Tuning a minibinder against a Bacillales MarR family regulator

A glutamate near the end of the target chain stood out as the only strand residue in a binding site otherwise made of helices and loops. The target was a MarR family transcriptional regulator from Bacillales, possibly just one domain of it, and the binder was an 87-residue minibinder.

Target sequence: MLKNNTAALIGTIRDSINKLIVSELEANGIEGIVPTHGGILMFLYQKDGLSIKELTQKISRQQPTVTVLIDKLVKLGYVERKKKGRIVELP

Starting binder: SLLDGPPKTKSSRLLRKFQPIYRRIGETPEGKQILADLERAHAMKDPDVDVEVKKDGNITTYDVRYKDIHFIVEYEDGKMAMVYVNQ

Predicted structure:
Amino acid sequence: MLKNNTAALIGTIRDSINKLIVSELEANGIEGIVPTHGGILMFLYQKDGLSIKELTQKISRQQPTVTVLIDKLVKLGYVERKKKGRIVELP
Amino acid sequence: SLLDGPPKTKSSRLLRKFQPIYRRIGETPEGKQILADLERAHAMKDPDVDVEVKKDGNITTYDVRYKDIHFIVEYEDGKMAMVYVNQ
């Protein structure tokens, strides 16, 4: 029995966040968005037009992973890829 | 903001679409427990877990890193405003 285990608490917080985000997205009819998209959304609302390379540097994930996440947002109509690899939000 | 770059702009359509979702999450009992747990994790001061708390006006940001786990939760006036989860 472990008490006050910070690492276990951090795992619990992350799992709760993921569960609540998925549940709320489903309740709003939003499909195909997972919690890891949140980083892309956060950085793009701060500065639109970031490239995949710039987003990769900010998210601390590998570029193929960031590309997959962006492609999903493009398919869902939340962002578009402009020339020179810039990612801009859509209305 | 914890993040670099220019100040947030009101024109972000992604913010307007997703911020209400985060707000609703934070208003649930489970969401309020997340905030309580973040504050407890920060107070534990475990040297192996990096819980960074930054306050900038009415915005409080929890940036949590442990091994390959990284997530950021941002609160505005005590209400969950943005969430980023890497793992």
């Amino acid at each position: 029995m472990l008490k006050n285990n910070t690492a276990a608490l951090i795992g619990t917080i992350r799992d709760s966040i993921n569960k609540l985000i998925v549940s709320e997205l489903e309740a709003n009819g939003i499909e195909g968005i997972v919690p890891t998209h949140g980083g892309i959304l956060m950085f793009l609302y701060q500065k639109d037009g970031l490239s995949i390379k710039e987003l990769t540097q900010k998210i601390s994930r590998q570029q193929p992973t960031v590309t997959v996440l962006i492609d999903k947002l493009v398919k869902l109509g939340y962002v578009e890829r402009k020339k020179k690899g810039r990612i801009v939000e859509l209305p | 903001s914890l993040l670099d770059g220019p100040p947030k702009t009101k024109s972000s359509r992604l913010l307007r679409k997703f911020q209400p979702i985060y707000r609703r999450i934070g208003e649930t009992p489970e969401g309020k427990q997340i905030l309580a747990d973040l504050e407890r994790a920060h107070a534990m001061k475990d040297p192996d877990v990096d819980v960074e708390v930054k306050k900038d006006g009415n915005i409080t940001t929890y940036d949590v890193r442990y091994k390959d786990i990284h997530f950021i939760v941002e609160y505005e006036d005590g209400k969950m405003a943005m969430v980023y989860v890497n793992q």

Every structure here was computed, and every outcome came from predictions about the interface, with no affinity ever measured. Each candidate was built on and compared with the reference, meaning the best design up to that point. All mutations were in the binder.

Initially, the binder's first helix ran past that glutamate, target E89, and along target Y45, L41, Y78, L25 and E24. Its second helix covered target L9, I13 and I17, while its last strand lay against target M42, G39 and P35.

The first candidate, A41L in the second helix, left predicted affinity about level. The alanine had only grazed target T6, L9 and I10, whereas leucine settled against L9 and I10. Binder V64 lost its own contact with target I10, so the added bulk may only have redistributed the packing. The mutation was not kept.

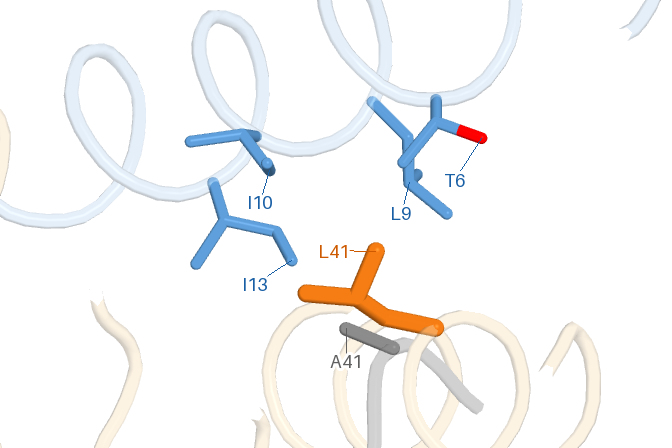
A41L beside target T6, L9, I10 and I13, with the old side chain in gray, the new one in orange and target residues in blue. Only one of the repeated predictions is pictured each time, with dashes for its possible hydrogen bonds; some don't hold up in repeat predictions, and the text doesn't count them.

With S11A, in the first helix, predicted affinity rose. Serine had hardly reached target E89, but alanine rested against it. The neighbors rearranged too: binder T9 gained a hydrogen bond to target E89 and packing with E89 and L90, while binder S12 and R13 lost their hydrogen bonds to E89. A small, helix-favoring methyl group probably let this end of the helix seat differently. This became the reference.

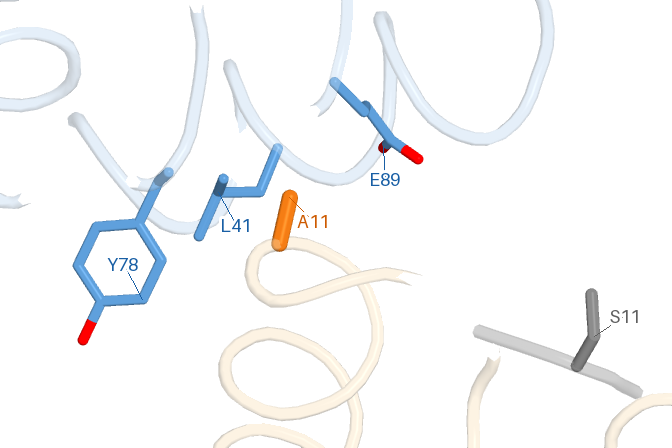
S11A near target L41, Y78 and E89, with the old binder laid onto the new pose.

Y22F+V85L ranked lower. In the first helix, phenylalanine met target I21 just as tyrosine had. In the last strand, leucine kept the backbone hydrogen bond to target T36 and the contact with I17, but exchanged R14 for N18 and P35. Losing a hydroxyl or a strand-favoring valine could each have mattered, and the pair could not be separated.

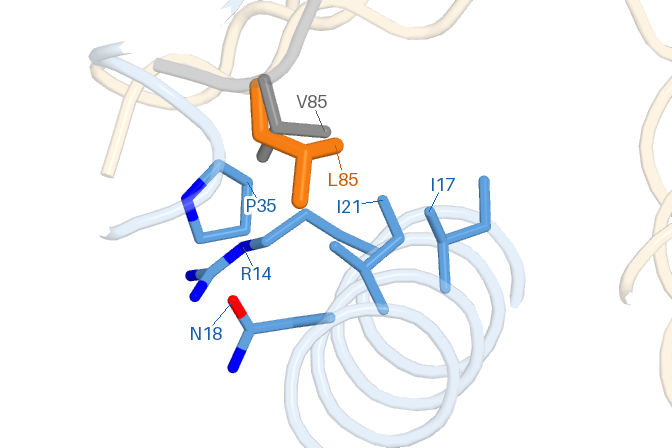
V85L among target R14, I17, N18, I21 and P35.

R65H+N86R also gave a predicted loss. R65, in the second strand, had hydrogen bonded to target S60, and histidine found no lasting partner. In the binder's tail, R86 kept the backbone bond to target R61 but shifted its side chain toward I59 and the K58 backbone, while binder Y84 lost its hold on target I59. The long arginine may have competed with that tyrosine, though the missing S60 bond was another possible cause.

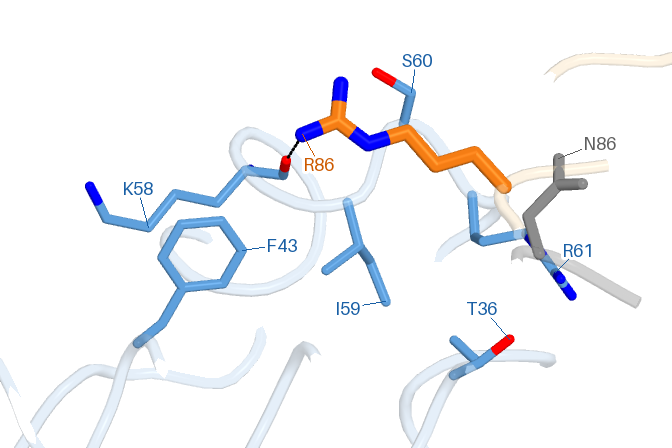
N86R with target K58, I59, S60 and R61.

Predicted affinity fell with K10L, at the start of the first helix. Leucine retained both the lysine's packing on target Y78 and its backbone hydrogen bond with L90, and added P91. The local contacts did not explain the drop, although binder Y84, N86 and Q87 each lost a contact farther away.

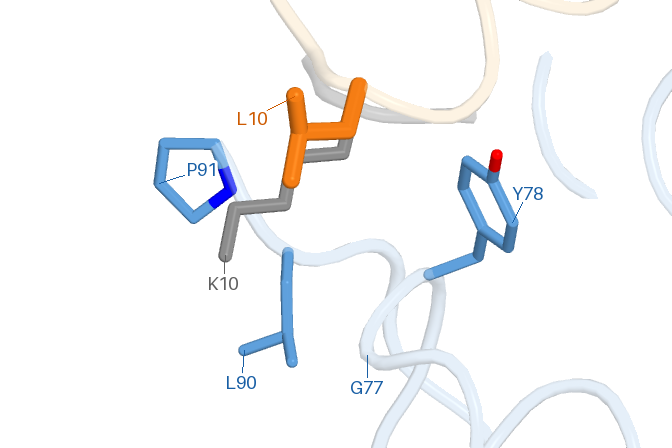
K10L beside target G77, Y78, L90 and P91.

L14K+K45G produced a large predicted loss. L14, in the first helix, had sat among target I33, L41 and Y78. Lysine kept Y78 but left the other two for E89, from which binder T9 came away. Loop position 45 had no stable target contact as either residue. A charge in a hydrophobic pocket was the likelier problem, although the mutations came together.

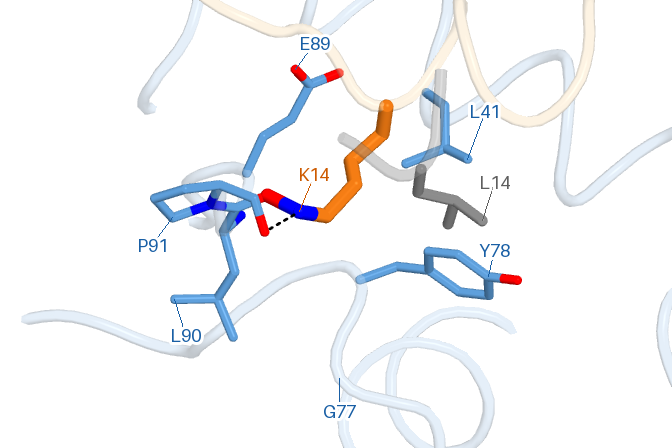
L14K near target L41, Y78 and E89, with the old binder laid onto the new pose.

The K10G candidate ranked lower. Glycine gave up both the packing on target Y78 and the backbone bond with L90, and binder T9, A11 and L14 lost contacts as well. Removing the side chain and adding flexibility probably loosened the start of the helix.

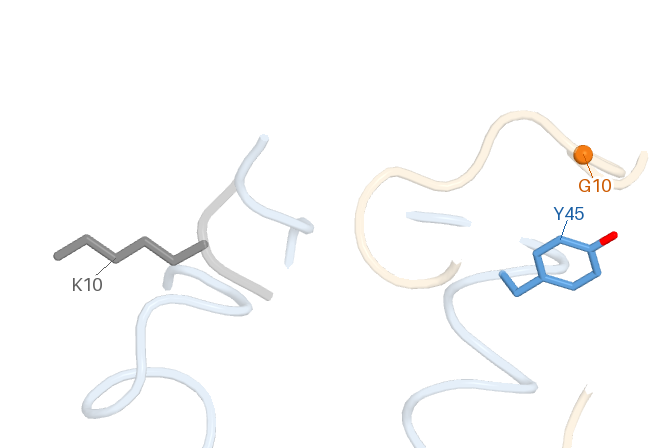
K10G, with target Y45 drawn.

L14I lowered predicted affinity. Isoleucine still touched target Y78 but no longer reached I33 or L41. Since it is as large and as greasy as leucine, the result suggested that shape mattered: branching next to the backbone seemed to suit this pocket less well.

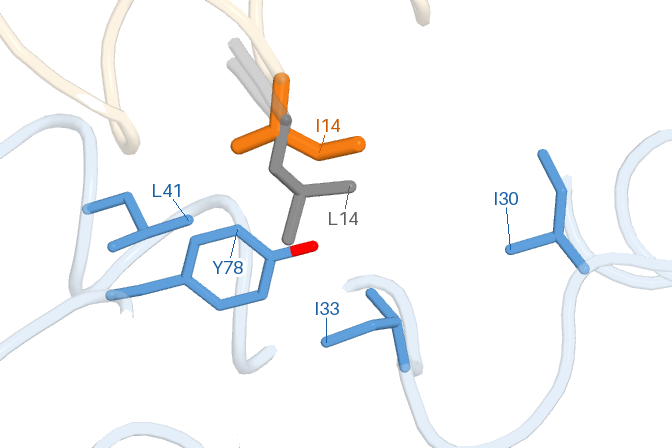
L14I with target I30, I33, L41 and Y78.

For D37R+Y84A, the result was a predicted loss. Arginine in the second helix kept the aspartate's contacts with target L9 and I13 and added T12. In the last strand, Y84 had lain against target G39, F43 and I59 and hydrogen bonded to the I59 backbone, whereas alanine only brushed G39 and R61. The missing ring was a plausible cause, but the charge reversal at 37 could also have contributed.

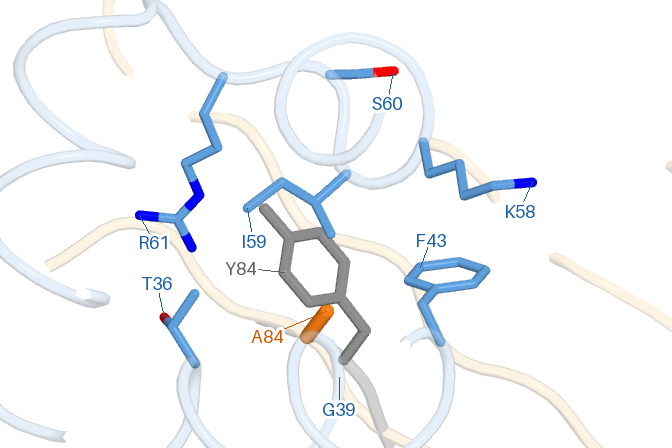
Y84A near target G39, F43, I59 and R61.

S12Q, in the first helix, brought a predicted gain. The reference's serine scarcely met target Y45. Glutamine was long enough to lie against that ring and donate a hydrogen bond to target E89. With no other contacts changing, this bridging was the likely benefit, and the candidate became the reference.

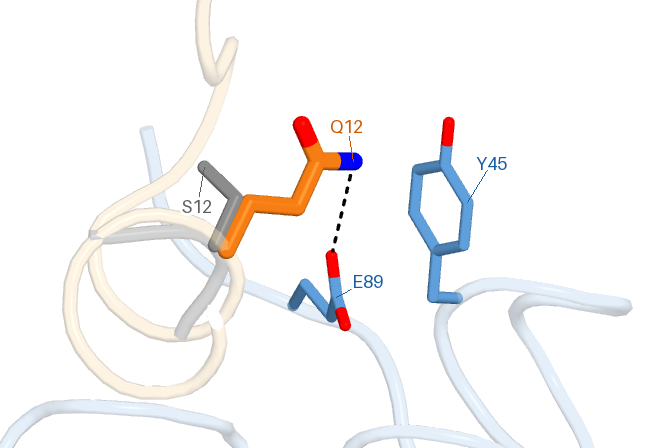
S12Q with target Y45 and E89.

L35K, in the second helix, ranked about the same. Neither residue made a lasting target contact, which probably explained the tolerance for a charge. The bond from binder Q12 to target E89 dropped out in this model without an evident penalty, a caution against leaning on any single modelled bond. The reference stayed.

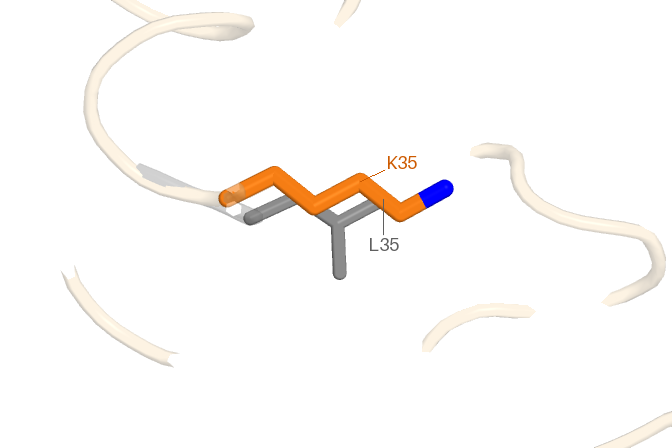
L35K, with no target residue close enough to draw.

Predicted affinity fell sharply with A11K. Alanine had nestled against target E89, but lysine lay on Y45 instead, and binder T9 lost its hold on target E89 and L90. A lysine near a glutamate might sound attractive, yet its bulk apparently disrupted the close fit that alanine allowed.

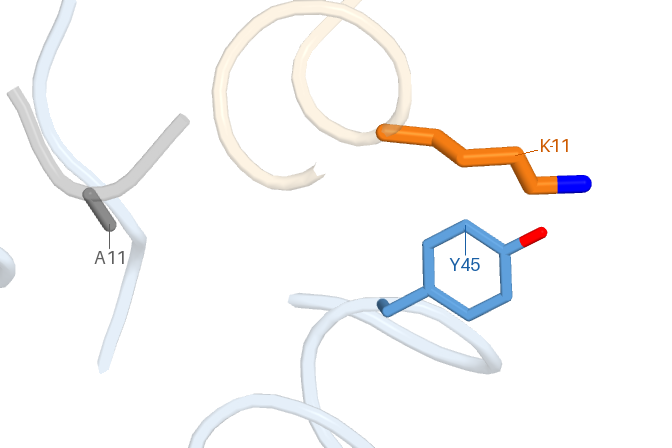
A11K and target Y45, with the old binder laid onto the new pose.

R40M made no appreciable predicted difference and was not carried forward. Both side chains packed against target L9 from the second helix, suggesting that a long nonpolar stretch sufficed and the charge added little.

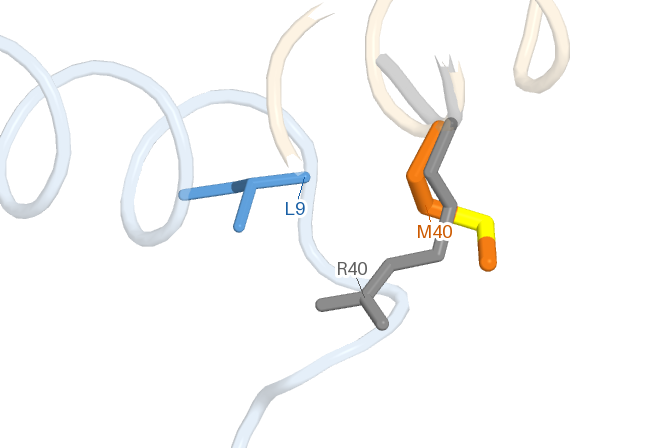
R40M beside target L9.

The first-helix pair I21V+R24S ranked lower. Valine still touched target E24, as isoleucine had. Serine replaced the arginine's packing and salt bridge to that glutamate with a hydrogen bond. Weaker charge pairing or a smaller hydrophobic side chain could have been responsible, and neither mutation was tested alone.

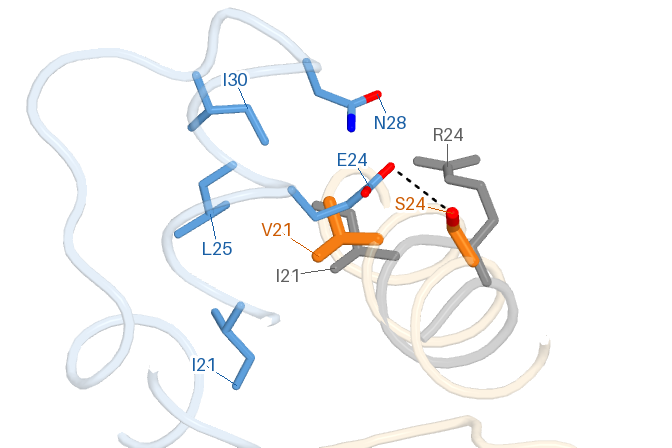
I21V+R24S with target I21, E24, L25, N28 and I30.

D4N+K45G ranked higher. In the N-terminal loop, aspartate had barely reached target Y45, while asparagine made a backbone hydrogen bond to it. Binder position 45 again had no steady target contact, and binder R65 lost its bond to target S60. Removing the negative charge may have helped the loop settle, but an indirect effect of the glycine could not be excluded. Both mutations entered the reference.

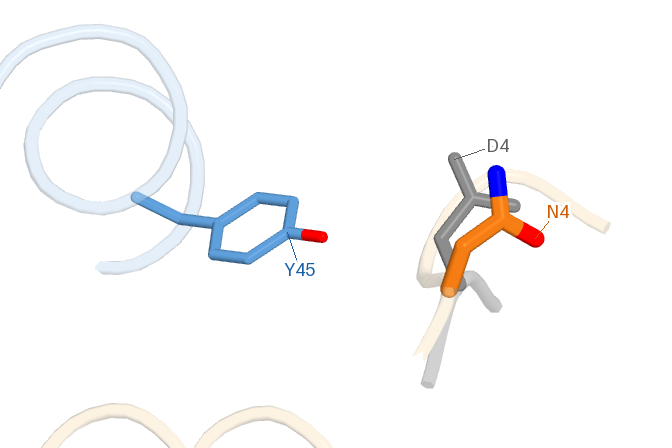
D4N beside target Y45.

D37H caused a large predicted loss. Histidine packed against target L9 and I13 just as aspartate had, so the local contacts offered little explanation. Elsewhere, binder H70 came away from target S60. Aspartate's small size or negative charge may have mattered, which would also fit the earlier candidate containing D37R.

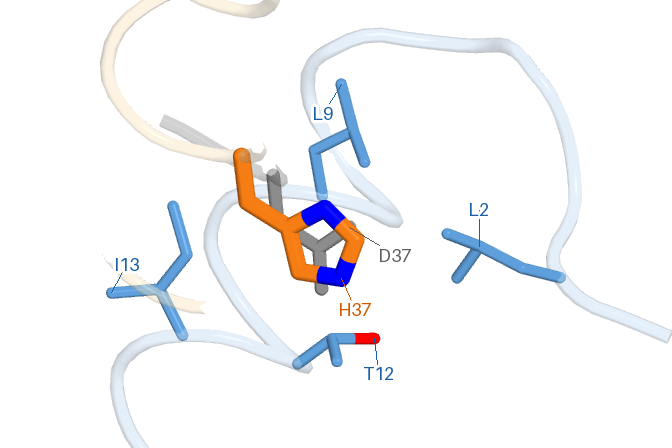
D37H with target L2, L9, T12 and I13.

With K10V, predicted affinity fell steeply. Valine preserved the contact with target Y78 and the backbone bond with L90, leaving the size of the loss unexplained. Leucine, glycine and valine had all ranked below lysine, suggesting that its long, charged side chain offered something the contacts did not reveal.

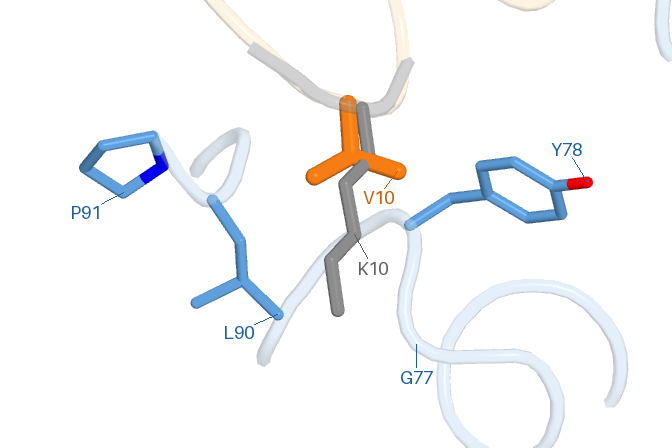
K10V beside target G77, Y78, L90 and P91.

V83H, in the last strand, ranked far lower. Histidine touched the same target residues as valine, I17 and I21, while binder F18 lost target L41 and binder H70 lost target S60. A larger, polar ring against two isoleucines probably fitted poorly and disturbed the surrounding packing.

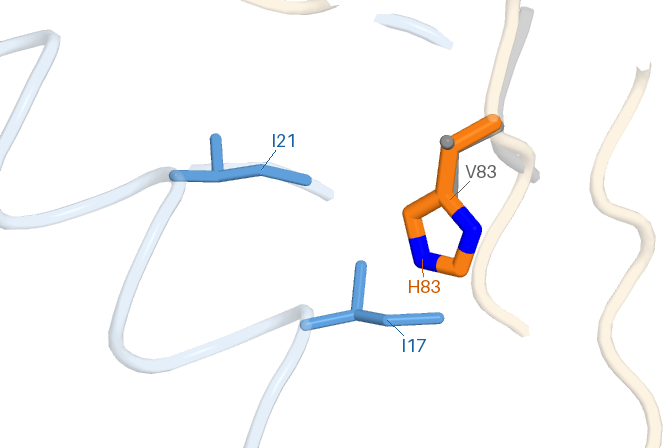
V83H against target I17 and I21.

I21E led to a large predicted loss. The binder's isoleucine had packed against target E24 and L25, and glutamate held on to neither. Binder L3 and N4 also left target Y45. The mutation removed hydrophobic surface and put a negative charge near target E24, so repulsion likely compounded the lost packing.

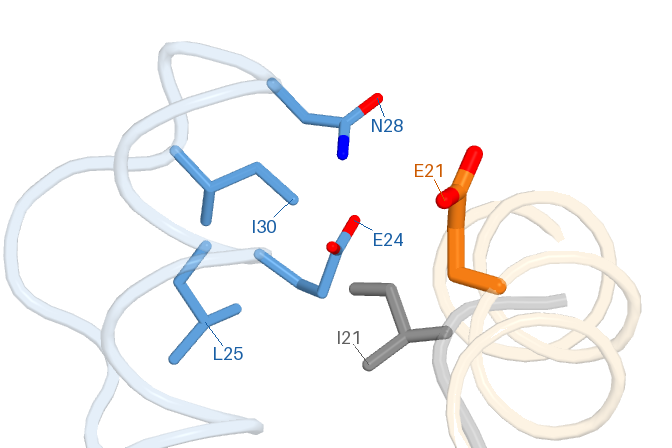
I21E near target E24, L25, N28 and I30.

The best design overall carried D4N+S11A+S12Q+K45G. It ranked far higher than the start, with a confidently predicted interface.

Final binder: SLLNGPPKTKAQRLLRKFQPIYRRIGETPEGKQILADLERAHAMGDPDVDVEVKKDGNITTYDVRYKDIHFIVEYEDGKMAMVYVNQ

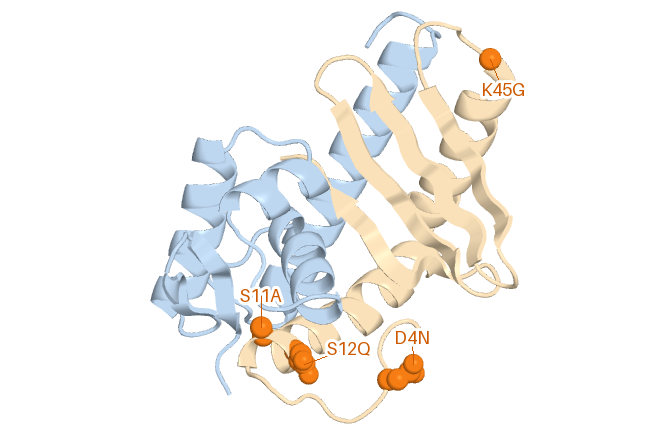
The whole final complex, with the target in pale blue, the binder in pale orange and side chains that differ from the start as orange spheres.

For this target, the predictions favored a close fit around target E89 and Y45: a small alanine at binder 11, a longer hydrogen-bonding glutamine at 12, and lysine at 10 beside target Y78. N4 and G45 were favored as a pair. They also favored well-shaped hydrophobic side chains, with binder L14 against target I33, L41 and Y78, binder I21 against target L25, and binder V83 against target I17 and I21. Binder F18 and F71 added aromatic packing but were never varied.

Aspartate was preferred at binder 37. Keeping binder R24 opposite target E24 and binder Y84 beside target G39 and F43 also looked sensible, though that evidence came from paired mutations. Binder 35, 40 and 41 tolerated the changes tried. The predictions argued against bulk at binder 11, branching near the backbone at 14, and charged or polar side chains in the hydrophobic contacts at 14, 21 and 83.